# An antibody against a charged, helical site on a HEAT repeat protein

An arginine on one of the target's helices was the site's most distinctive residue, hydrogen-bonded by both chains of the starting antibody Fv. The target was a bacterial HEAT repeat domain-containing protein. All structures and binding effects described here were predicted by computation, and none was measured.

Target sequence: MIGSADEFVTLRSSGDPAEYRRAAHEEAPLAVWLAVIDGHPEYRKWVAHNKTVPLEVLDLLAGDEDAIVRLRVAGKRKVSDRILRRLADDSHESVRMRVARHRNASRETLRLLEQDSWDEVRKVVRDRLTD

Starting antibody: VH: QVQLVQSGAEVKKPGASVKVSCKASGYTFSLRYFHWVRQAPGQGLEWMGEIRFLLNYTNYNEKFNTRVTMTRDTSTSTVYMELSSLRSEDTAVYYCVLGEFIENTIIFAYWGQGTTVTVSS VL: DIQLTQSPSFLSASVGDRVTITCSASTSVSYIEWYQQKPGKAPKLLIYTTSNLQSGVPSRFSGSGSGTEFTLTISSLQPEDFATYYCHQGWTKNYTFGQGTKLEIK

A model of the two together, with the target as the first chain:
Amino acid sequence: MIGSADEFVTLRSSGDPAEYRRAAHEEAPLAVWLAVIDGHPEYRKWVAHNKTVPLEVLDLLAGDEDAIVRLRVAGKRKVSDRILRRLADDSHESVRMRVARHRNASRETLRLLEQDSWDEVRKVVRDRLTD
Amino acid sequence: QVQLVQSGAEVKKPGASVKVSCKASGYTFSLRYFHWVRQAPGQGLEWMGEIRFLLNYTNYNEKFNTRVTMTRDTSTSTVYMELSSLRSEDTAVYYCVLGEFIENTIIFAYWGQGTTVTVSS
Amino acid sequence: DIQLTQSPSFLSASVGDRVTITCSASTSVSYIEWYQQKPGKAPKLLIYTTSNLQSGVPSRFSGSGSGTEFTLTISSLQPEDFATYYCHQGWTKNYTFGQGTKLEIK
């Protein structure tokens, strides 16, 4: 278990595969994730990358100002339809494309994208809604 | 125990601005959105917007988008809502609300006491 | 934008009555919440995610529904249940409340 924000940052920034694998796979207390998000904004995408990070933390990061962070959230297999729904009107088209392709996006969420400004998003959504 | 304490009642003239404060205590709220909800006399509840405390992210009801600003001060655990270009229909009780994450949804778990804003000529 | 329309807007009922309030959404939502508000007080959560009772809420309250139609039921009305009830959705970024249902004693 990762015990501090500094430990997470050290593990993630390590050249040792065993250490940055720990950063990707180990649990941490909620307070540790929050401390990384507050004190190490460049590592927020790596918080989203961690396989154990709680949905509540992913919900927080879905509102991040950095589109790369939001894109990472949209790519997580475990994100709920609620998070995807909030990302369905994201300003960044690549985030909306991730929503359109996501397995957990409900039909209702996909319908939010039927009139998307990007024609590739519309195609993906319409194909999924006809299946 | 979570407590949300709002600033006191305000009387304003049309065209003025009002800034309501909400100080949070007794709980960590860094994961939560603070929401502002208003209620005109004898009317229903109206959601005005939200601010993510940790990330300073805001999302406003489009009805208010050009007139509302929400800010926060992390050092004092305080959020603010400012409404400009006040009109008589802005007379209401303004509630500060703390969202809580439960079963993949955010519920309005904790409410401030409300701040009465009266807009009259 | 999702609009929530409650029915009825006003309801007069007696202690012991079964009361049903409906909430209709302008488009499908996954869940809604129900709030109770007494005069001069902030609203209080009753039901979250459509059908789950909040801690401390009596079992006479229940919620159901899906898609665009949701209901709040009070199986046997008590004196303390006379209040205004609101449905609420946070399905999209534009959170909305229903217009409210005032439940009065008669």
């Amino acid at each position: 278990m990762i015990g501090s924000a500094d430990e997470f940052v050290t593990l993630r920034s390590s050249g040792d595969p065993a250490e940055y694998r720990r950063a990707a796979h180990e649990e941490a207390p909620l307070a540790v994730w929050l401390a990384v998000i507050d004190g190490h904004p460049e590592y927020r995408k790596w918080v989203a990358h961690n396989k154990t990070v709680p949905l509540e933390v992913l919900d927080l990061l879905a509102g991040d100002e950095d589109a790369i962070v939001r894109l990472r959230v949209a790519g997580k297999r475990k994100v709920s339809d609620r998070i995807l729904r909030r990302l369905a009107d994201d300003s960044h088209e690549s985030v909306r494309m991730r929503v359109a392709r996501h397995r957990n996006a409900s039909r209702e969420t996909l319908r939010l994208l039927e009139q998307d400004s990007w024609d590739e998003v519309r195609k993906v959504v319409r194909d999924r809604l006809t299946d | 125990q979570v407590q949300l304490v709002q600033s006191g009642a305000e009387v304003k003239k049309p065209g003025a601005s009002v800034k309501v404060s909400c100080k949070a205590s007794g709980y960590t709220f860094s994961l939560r959105y603070f929401h502002w909800v208003r209620q005109a006399p004898g009317q229903g509840l109206e959601w005005m917007g939200e601010i993510r405390f940790l990330l300073n992210y805001t999302n406003y009801n489009e009805k208010f988008n050009t007139r509302v600003t929400m800010t926060r001060d992390t050092s004092t655990s305080t959020v603010y809502m400012e409404l400009s270009s006040l009109r008589s229909e802005d007379t209401a009780v303004y509630y500060c609300v703390l969202g809580e994450f439960i079963e993949n949804t955010i519920i309005f778990a904790y409410w401030g006491q409300g701040t009465t804003v009266t807009v009259s000529s | 934008d999702i609009q929530l329309t409650q029915s009825p807007s006003f309801l007069s009922a007696s202690v012991g009555d079964r009361v049903t309030i409906t909430c209709s959404a302008s488009t499908s939502v996954s869940y809604i919440e129900w709030y109770q508000q007494k005069p001069g007080k902030a609203p209080k959560l009753l039901i979250y995610t459509t059908s789950n009772l909040q801690s401390g809420v009596p079992s006479r309250f229940s919620g159901s529904g899906s898609g665009t139609e949701f209901t709040l039921t009070i199986s046997s009305l008590q004196p303390e249940d006379f209040a205004t009830y609101y449905c609420h959705q946070g399905w999209t970024k534009n959170y909305t409340f229903g217009q409210g249902t005032k439940l009065e004693i008669k």

HC and LC denote the antibody's heavy and light chains, and numbering is sequential along each chain. The arginine, target R82, lay near target R85 and R86, which met the third LC loop. The HC covered acidic target E56 and D59 and nonpolar target I37, L55 and L60. The starting design served as the first running best.

## 1. HC I106->S

The first candidate put serine in place of HC I106, which grazed target D59 and R82. The modelled interface deteriorated sharply, leaving no reliable pose. Such light contacts did not explain the loss, though isoleucine may have supported the third HC loop.

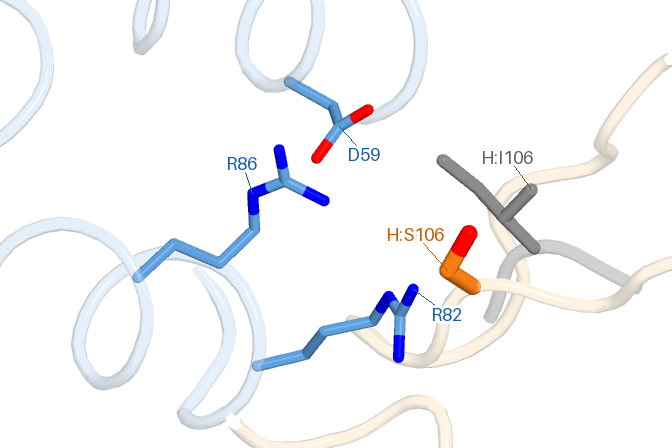
HC I106->S is overlaid on the earlier pose, with the old side chain gray, the new one orange and target D59, R82 and R86 blue. Dashes in these pictures mark polar contacts in a single prediction; the description keeps to bonds found in a majority of the models.

## 2. HC R52->E, L54->F, L55->I; LC S28->N

HC R52 had formed a salt bridge and hydrogen bond with target D59 and touched L60. HC L54 lay against target I37 and D38, HC L55 against target L60 and D64, and LC S28 against target E108. Replacing all four made the modelled interface far worse, and its geometry became uncertain. Glutamate beside target D59 plausibly caused repulsion, but that change was not isolated.

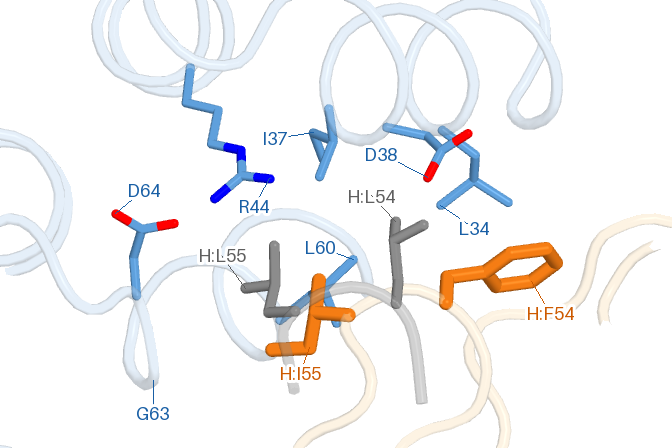
HC L54->F and L55->I appear with target I37, D38, L60 and D64.

## 3. HC R32->Y, Y33->N

In the first HC loop, R32 formed a salt bridge with target E56, while Y33 only brushed target D59. A large deterioration of the modelled interface followed, with no dependable placement. Losing the charge pair was one possible cause, and removing the ring at HC 33 another.

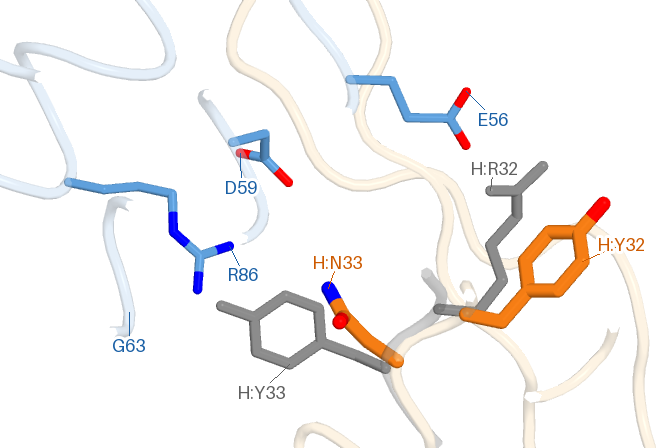
HC R32->Y and Y33->N are overlaid on the earlier pose near target E56 and D59.

## 4. HC I106->T; LC S30->T

Threonine replaced two marginal contacts, HC I106 near target D59 and R82, and LC S30 near target D81. The modelled interface deteriorated greatly and no clear pose emerged. Threonine preserves isoleucine's branching, so HC 106 may have needed nonpolar bulk, although the LC change could have contributed.

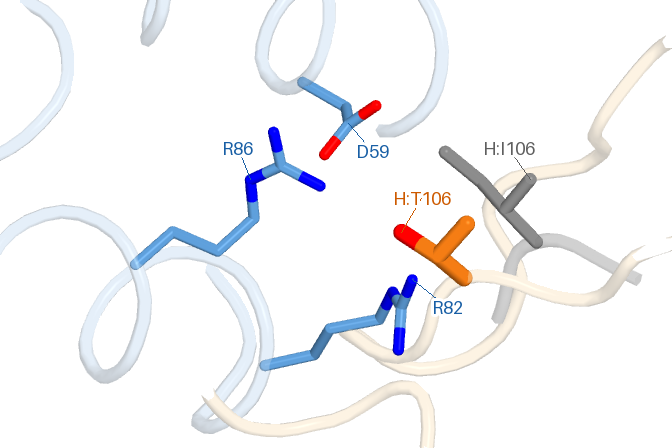
HC I106->T is overlaid on the earlier pose beside target D59, R82 and R86.

## 5. HC L55->Y, F101->I

HC L55 rested on target L60 and D64, and the HC F101 ring on target L55, E56 and D59. With both changed, the modelled interface deteriorated severely, and new contacts could not be assigned. Tyrosine may have crowded one patch, or isoleucine underfilled the other.

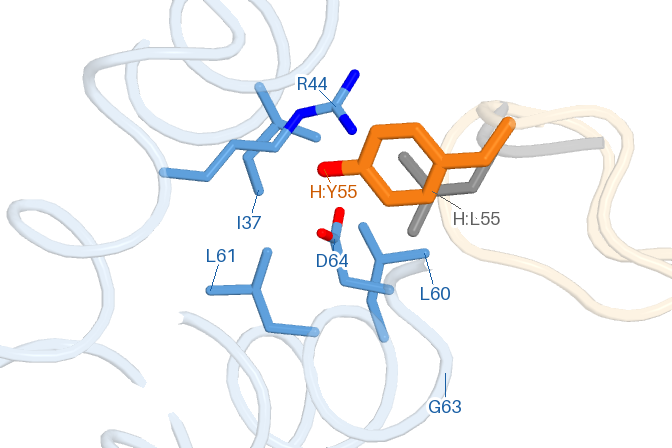
HC L55->Y is overlaid on the earlier pose near target L60, G63 and D64.

## 6. HC S30->D, Y33->A, Y57->F, F101->D

HC S30 had no steady partner, HC Y33 skimmed target D59, HC Y57 lay on target G63, and HC F101 covered target L55, E56 and D59. This candidate gave a far poorer modelled interface without a settled pose. Aspartate at HC 101 was a likely liability, bringing negative charge toward two acids, though the other changes confounded it.

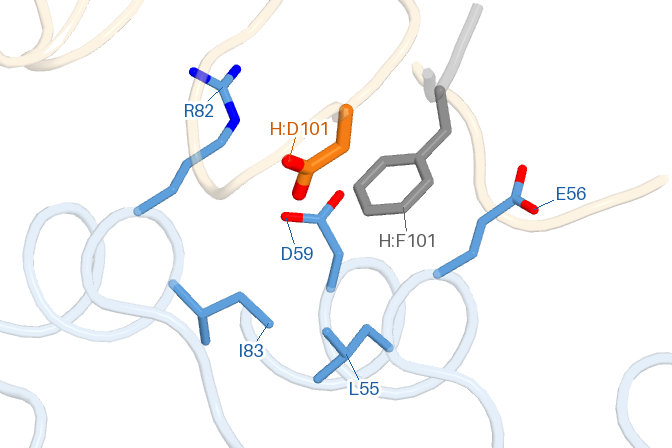
HC F101->D is overlaid on the earlier pose beside target L55, E56 and D59.

## 7. LC S28->V

Valine replaced LC S28, which touched target E108. The modelled interface held about level, and the change was not kept. Valine made the same contact, suggesting that the hydroxyl was dispensable. Elsewhere, HC R52 lost its salt bridge to target D59 without evident net cost.

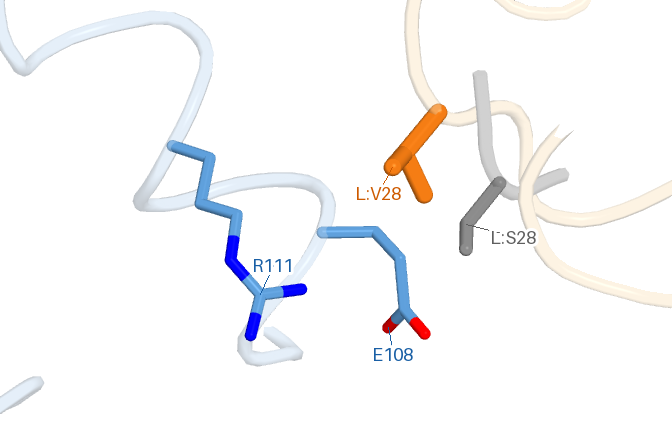
LC S28->V appears with target E108 and R111.

## 8. HC R52->F, Y57->F, F101->Y; LC G90->D

HC R52 engaged target D59 and L60, HC Y57 met target G63, and HC F101 covered target L55, E56 and D59. LC G90 made a backbone hydrogen bond with target R82. The modelled interface deteriorated markedly, yielding no trustworthy arrangement. Loss of the arginine's polar contacts may have mattered, but the four effects were inseparable.

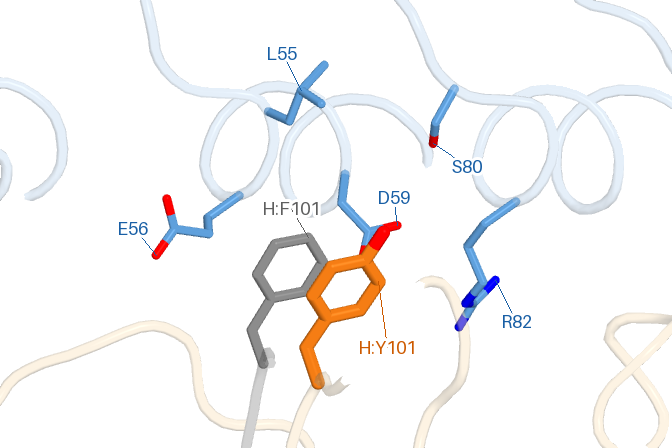
HC F101->Y appears with target L55, E56, D59 and R82.

## 9. HC Y33->K, Y57->L, I106->E; LC Y95->F

HC Y33 and I106 both grazed target D59, the latter also target R82. HC Y57 touched target G63, and LC Y95 hydrogen-bonded to target R86. The result was a much worse modelled interface and an unresolved pose. Possible causes included partly buried new charges and the missing LC hydroxyl.

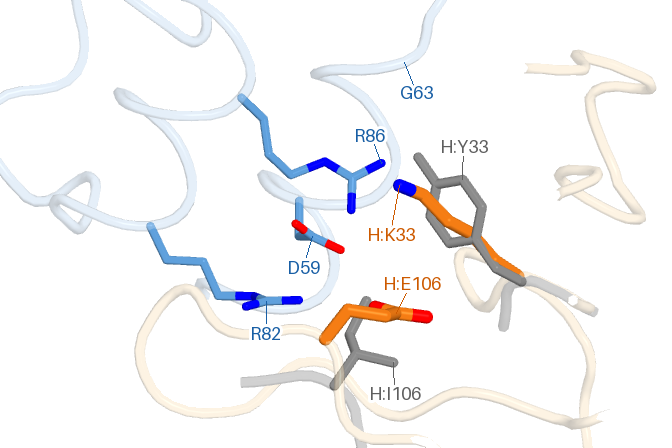
HC Y33->K and I106->E are overlaid on the earlier pose near target D59, R82 and R86.

## 10. LC G90->S, T92->S

Two serines entered the third LC loop, where G90 made a backbone hydrogen bond with target R82 and T92 scarcely reached target R85. The modelled interface improved greatly, and this candidate became the running best.

LC S90 kept the bond with target R82, and both serines formed backbone hydrogen bonds with target R86. HC L55 gained packing against target G63, as did LC Y95 against target R86. The pair may have let the loop sit better along the basic helix, but neither change could be credited alone.

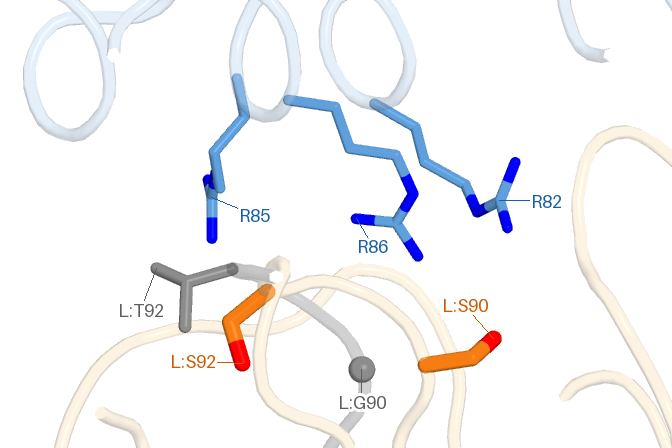
LC G90->S and T92->S appear with target R82, R85 and R86.

## 11. LC S92->K

Lysine replaced the new LC S92, which had a backbone hydrogen bond with target R86. The modelled interface deteriorated steeply. The lysine lay against target L112 in a shifted pose. HC L31 gained contacts, but HC R32 lost its salt bridge to target E56 and its packing against target L34 and L60. A long, positive side chain probably fitted poorly beside the target's arginines.

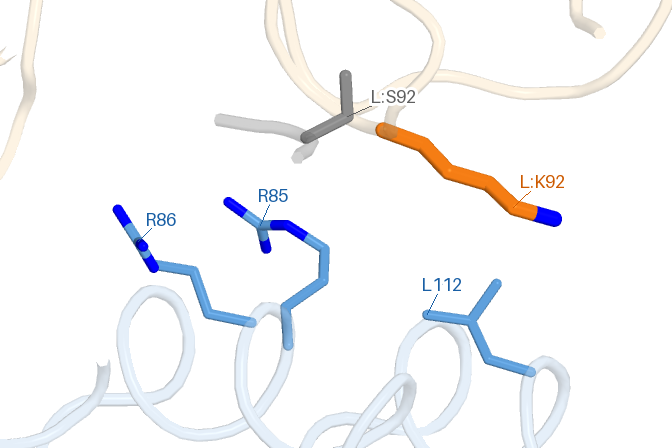
LC S92->K appears with target R85, R86 and L112.

## 12. LC S28->R

LC S28, now only fleetingly near target R85 and E108, became arginine. The modelled interface was essentially unchanged in quality, so serine stayed. Arginine leaned on target E108 and HC L55 gained contact with target D64, while LC S90 and S92 lost their bonds with target R86. Gains and losses may have cancelled at what seemed a tolerant position.

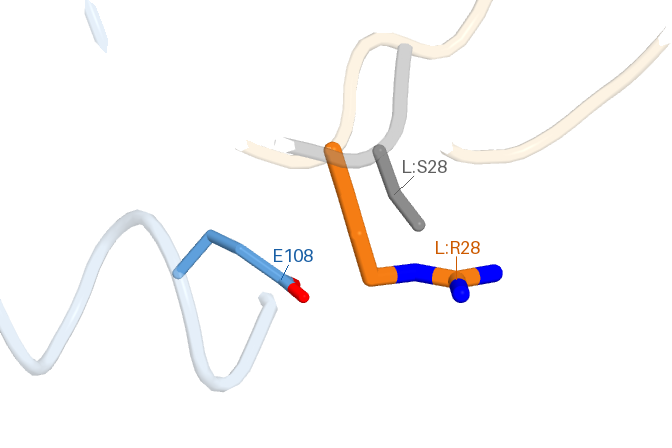
LC S28->R appears with target E108.

## 13. HC N104->D

HC N104 hydrogen-bonded to target S80 before its amide became a carboxylate. This improved the modelled interface and was carried forward. Aspartate kept the bond and added packing against target L55 and R82, although LC Y95 lost packing against target R86. A negative side chain of similar shape likely suited nearby target R82.

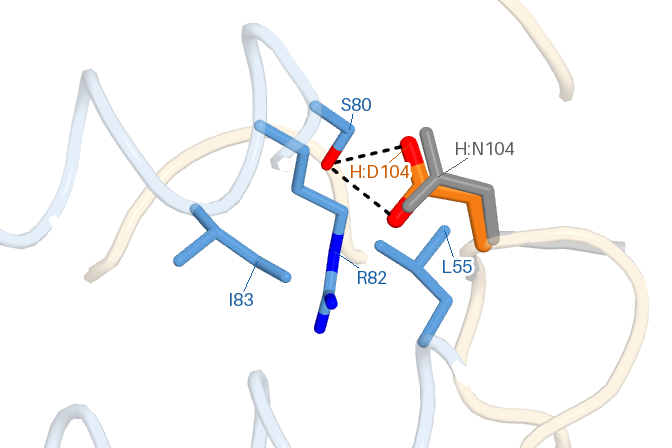
HC N104->D appears with target L55, S80 and R82.

## 14. HC Y33->W, T105->K

By now HC Y33 hydrogen-bonded to target D59 and lay against target E56 and L60, while HC T105 brushed target R82. Changing both caused a large deterioration in the modelled interface. The pose moved, tryptophan met target R86, lysine found no lasting partner, and HC R32 lost its salt bridge to target E56. The larger ring may not have fitted, or target R82 may have repelled the lysine.

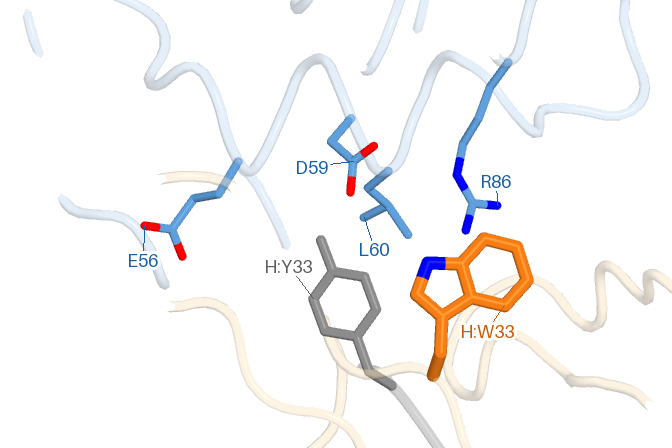
HC Y33->W appears with target E56, D59, L60 and R86.

## 15. HC S30->I; LC S30->K, W91->Y, N94->H

HC S30 touched target L34, and LC W91 lay along target R82 and R85. LC S30 and N94 had no steady target contacts. The modelled interface improved, and all four changes were kept.

HC I30 reached target A35 as well as L34. LC Y91 retained packing on both arginines and added a hydrogen bond to target D81, while LC K30 and H94 remained unengaged. The added nonpolar contact and hydrogen bond were plausible contributors, though neither was tested separately.

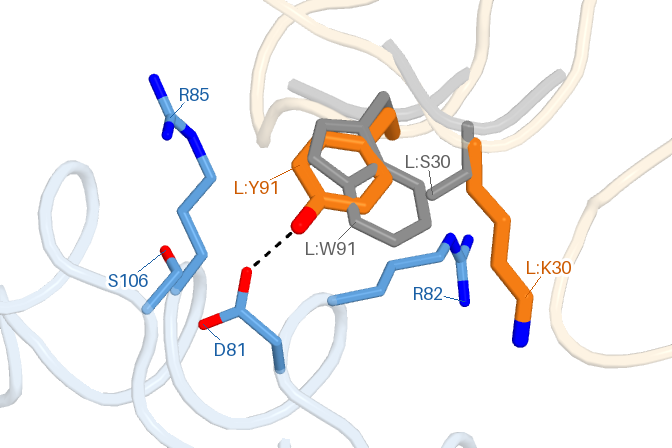
LC W91->Y and S30->K appear with target D81, R82 and R85.

## What the predictions favored

Candidate 15 was the overall best, with a confidently modelled interface far better than the starting one. It carried HC S30->I and N104->D, with LC S30->K, G90->S, W91->Y, T92->S and N94->H.

Final antibody: VH: QVQLVQSGAEVKKPGASVKVSCKASGYTFILRYFHWVRQAPGQGLEWMGEIRFLLNYTNYNEKFNTRVTMTRDTSTSTVYMELSSLRSEDTAVYYCVLGEFIEDTIIFAYWGQGTTVTVSS VL: DIQLTQSPSFLSASVGDRVTITCSASTSVKYIEWYQQKPGKAPKLLIYTTSNLQSGVPSRFSGSGSGTEFTLTISSLQPEDFATYYCHQSYSKHYTFGQGTKLEIK

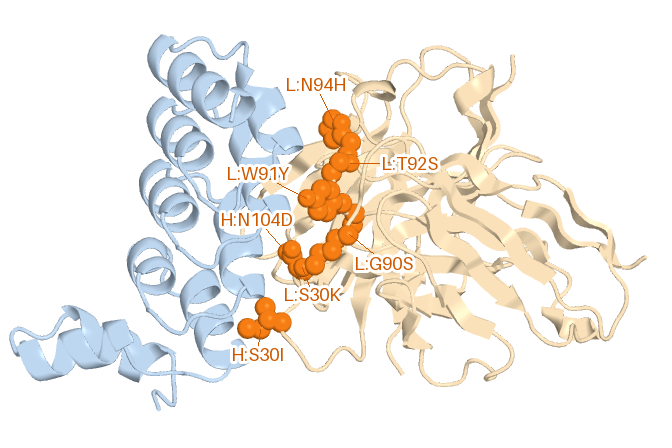
The final complex shows the target in pale blue, the antibody in pale orange and the changed side chains as orange spheres.

The predictions favored matching charges locally. Positive HC R32 and R52 and LC K93 paired with target E56, D59 and D89, respectively. Negative HC E50 and D104 paired with target R86 and R82.

Aliphatic side chains at HC 30, 54 and 55 suited the surface around target L34, I37 and L60. Rings supplied further packing: HC F101 covered target L55, E56 and D59, while HC Y33 and LC Y91 also hydrogen-bonded to target D59 and D81. Serines at LC 90 and 92 suited the basic helix, and LC 28 tolerated varied chemistry.

The clearest changes to avoid were serine at HC 106, despite isoleucine's sparse contacts, and lysine at LC 92. Combined changes argued more tentatively against placing acids opposite target E56 and D59, or replacing HC R32, Y33, R52 or F101.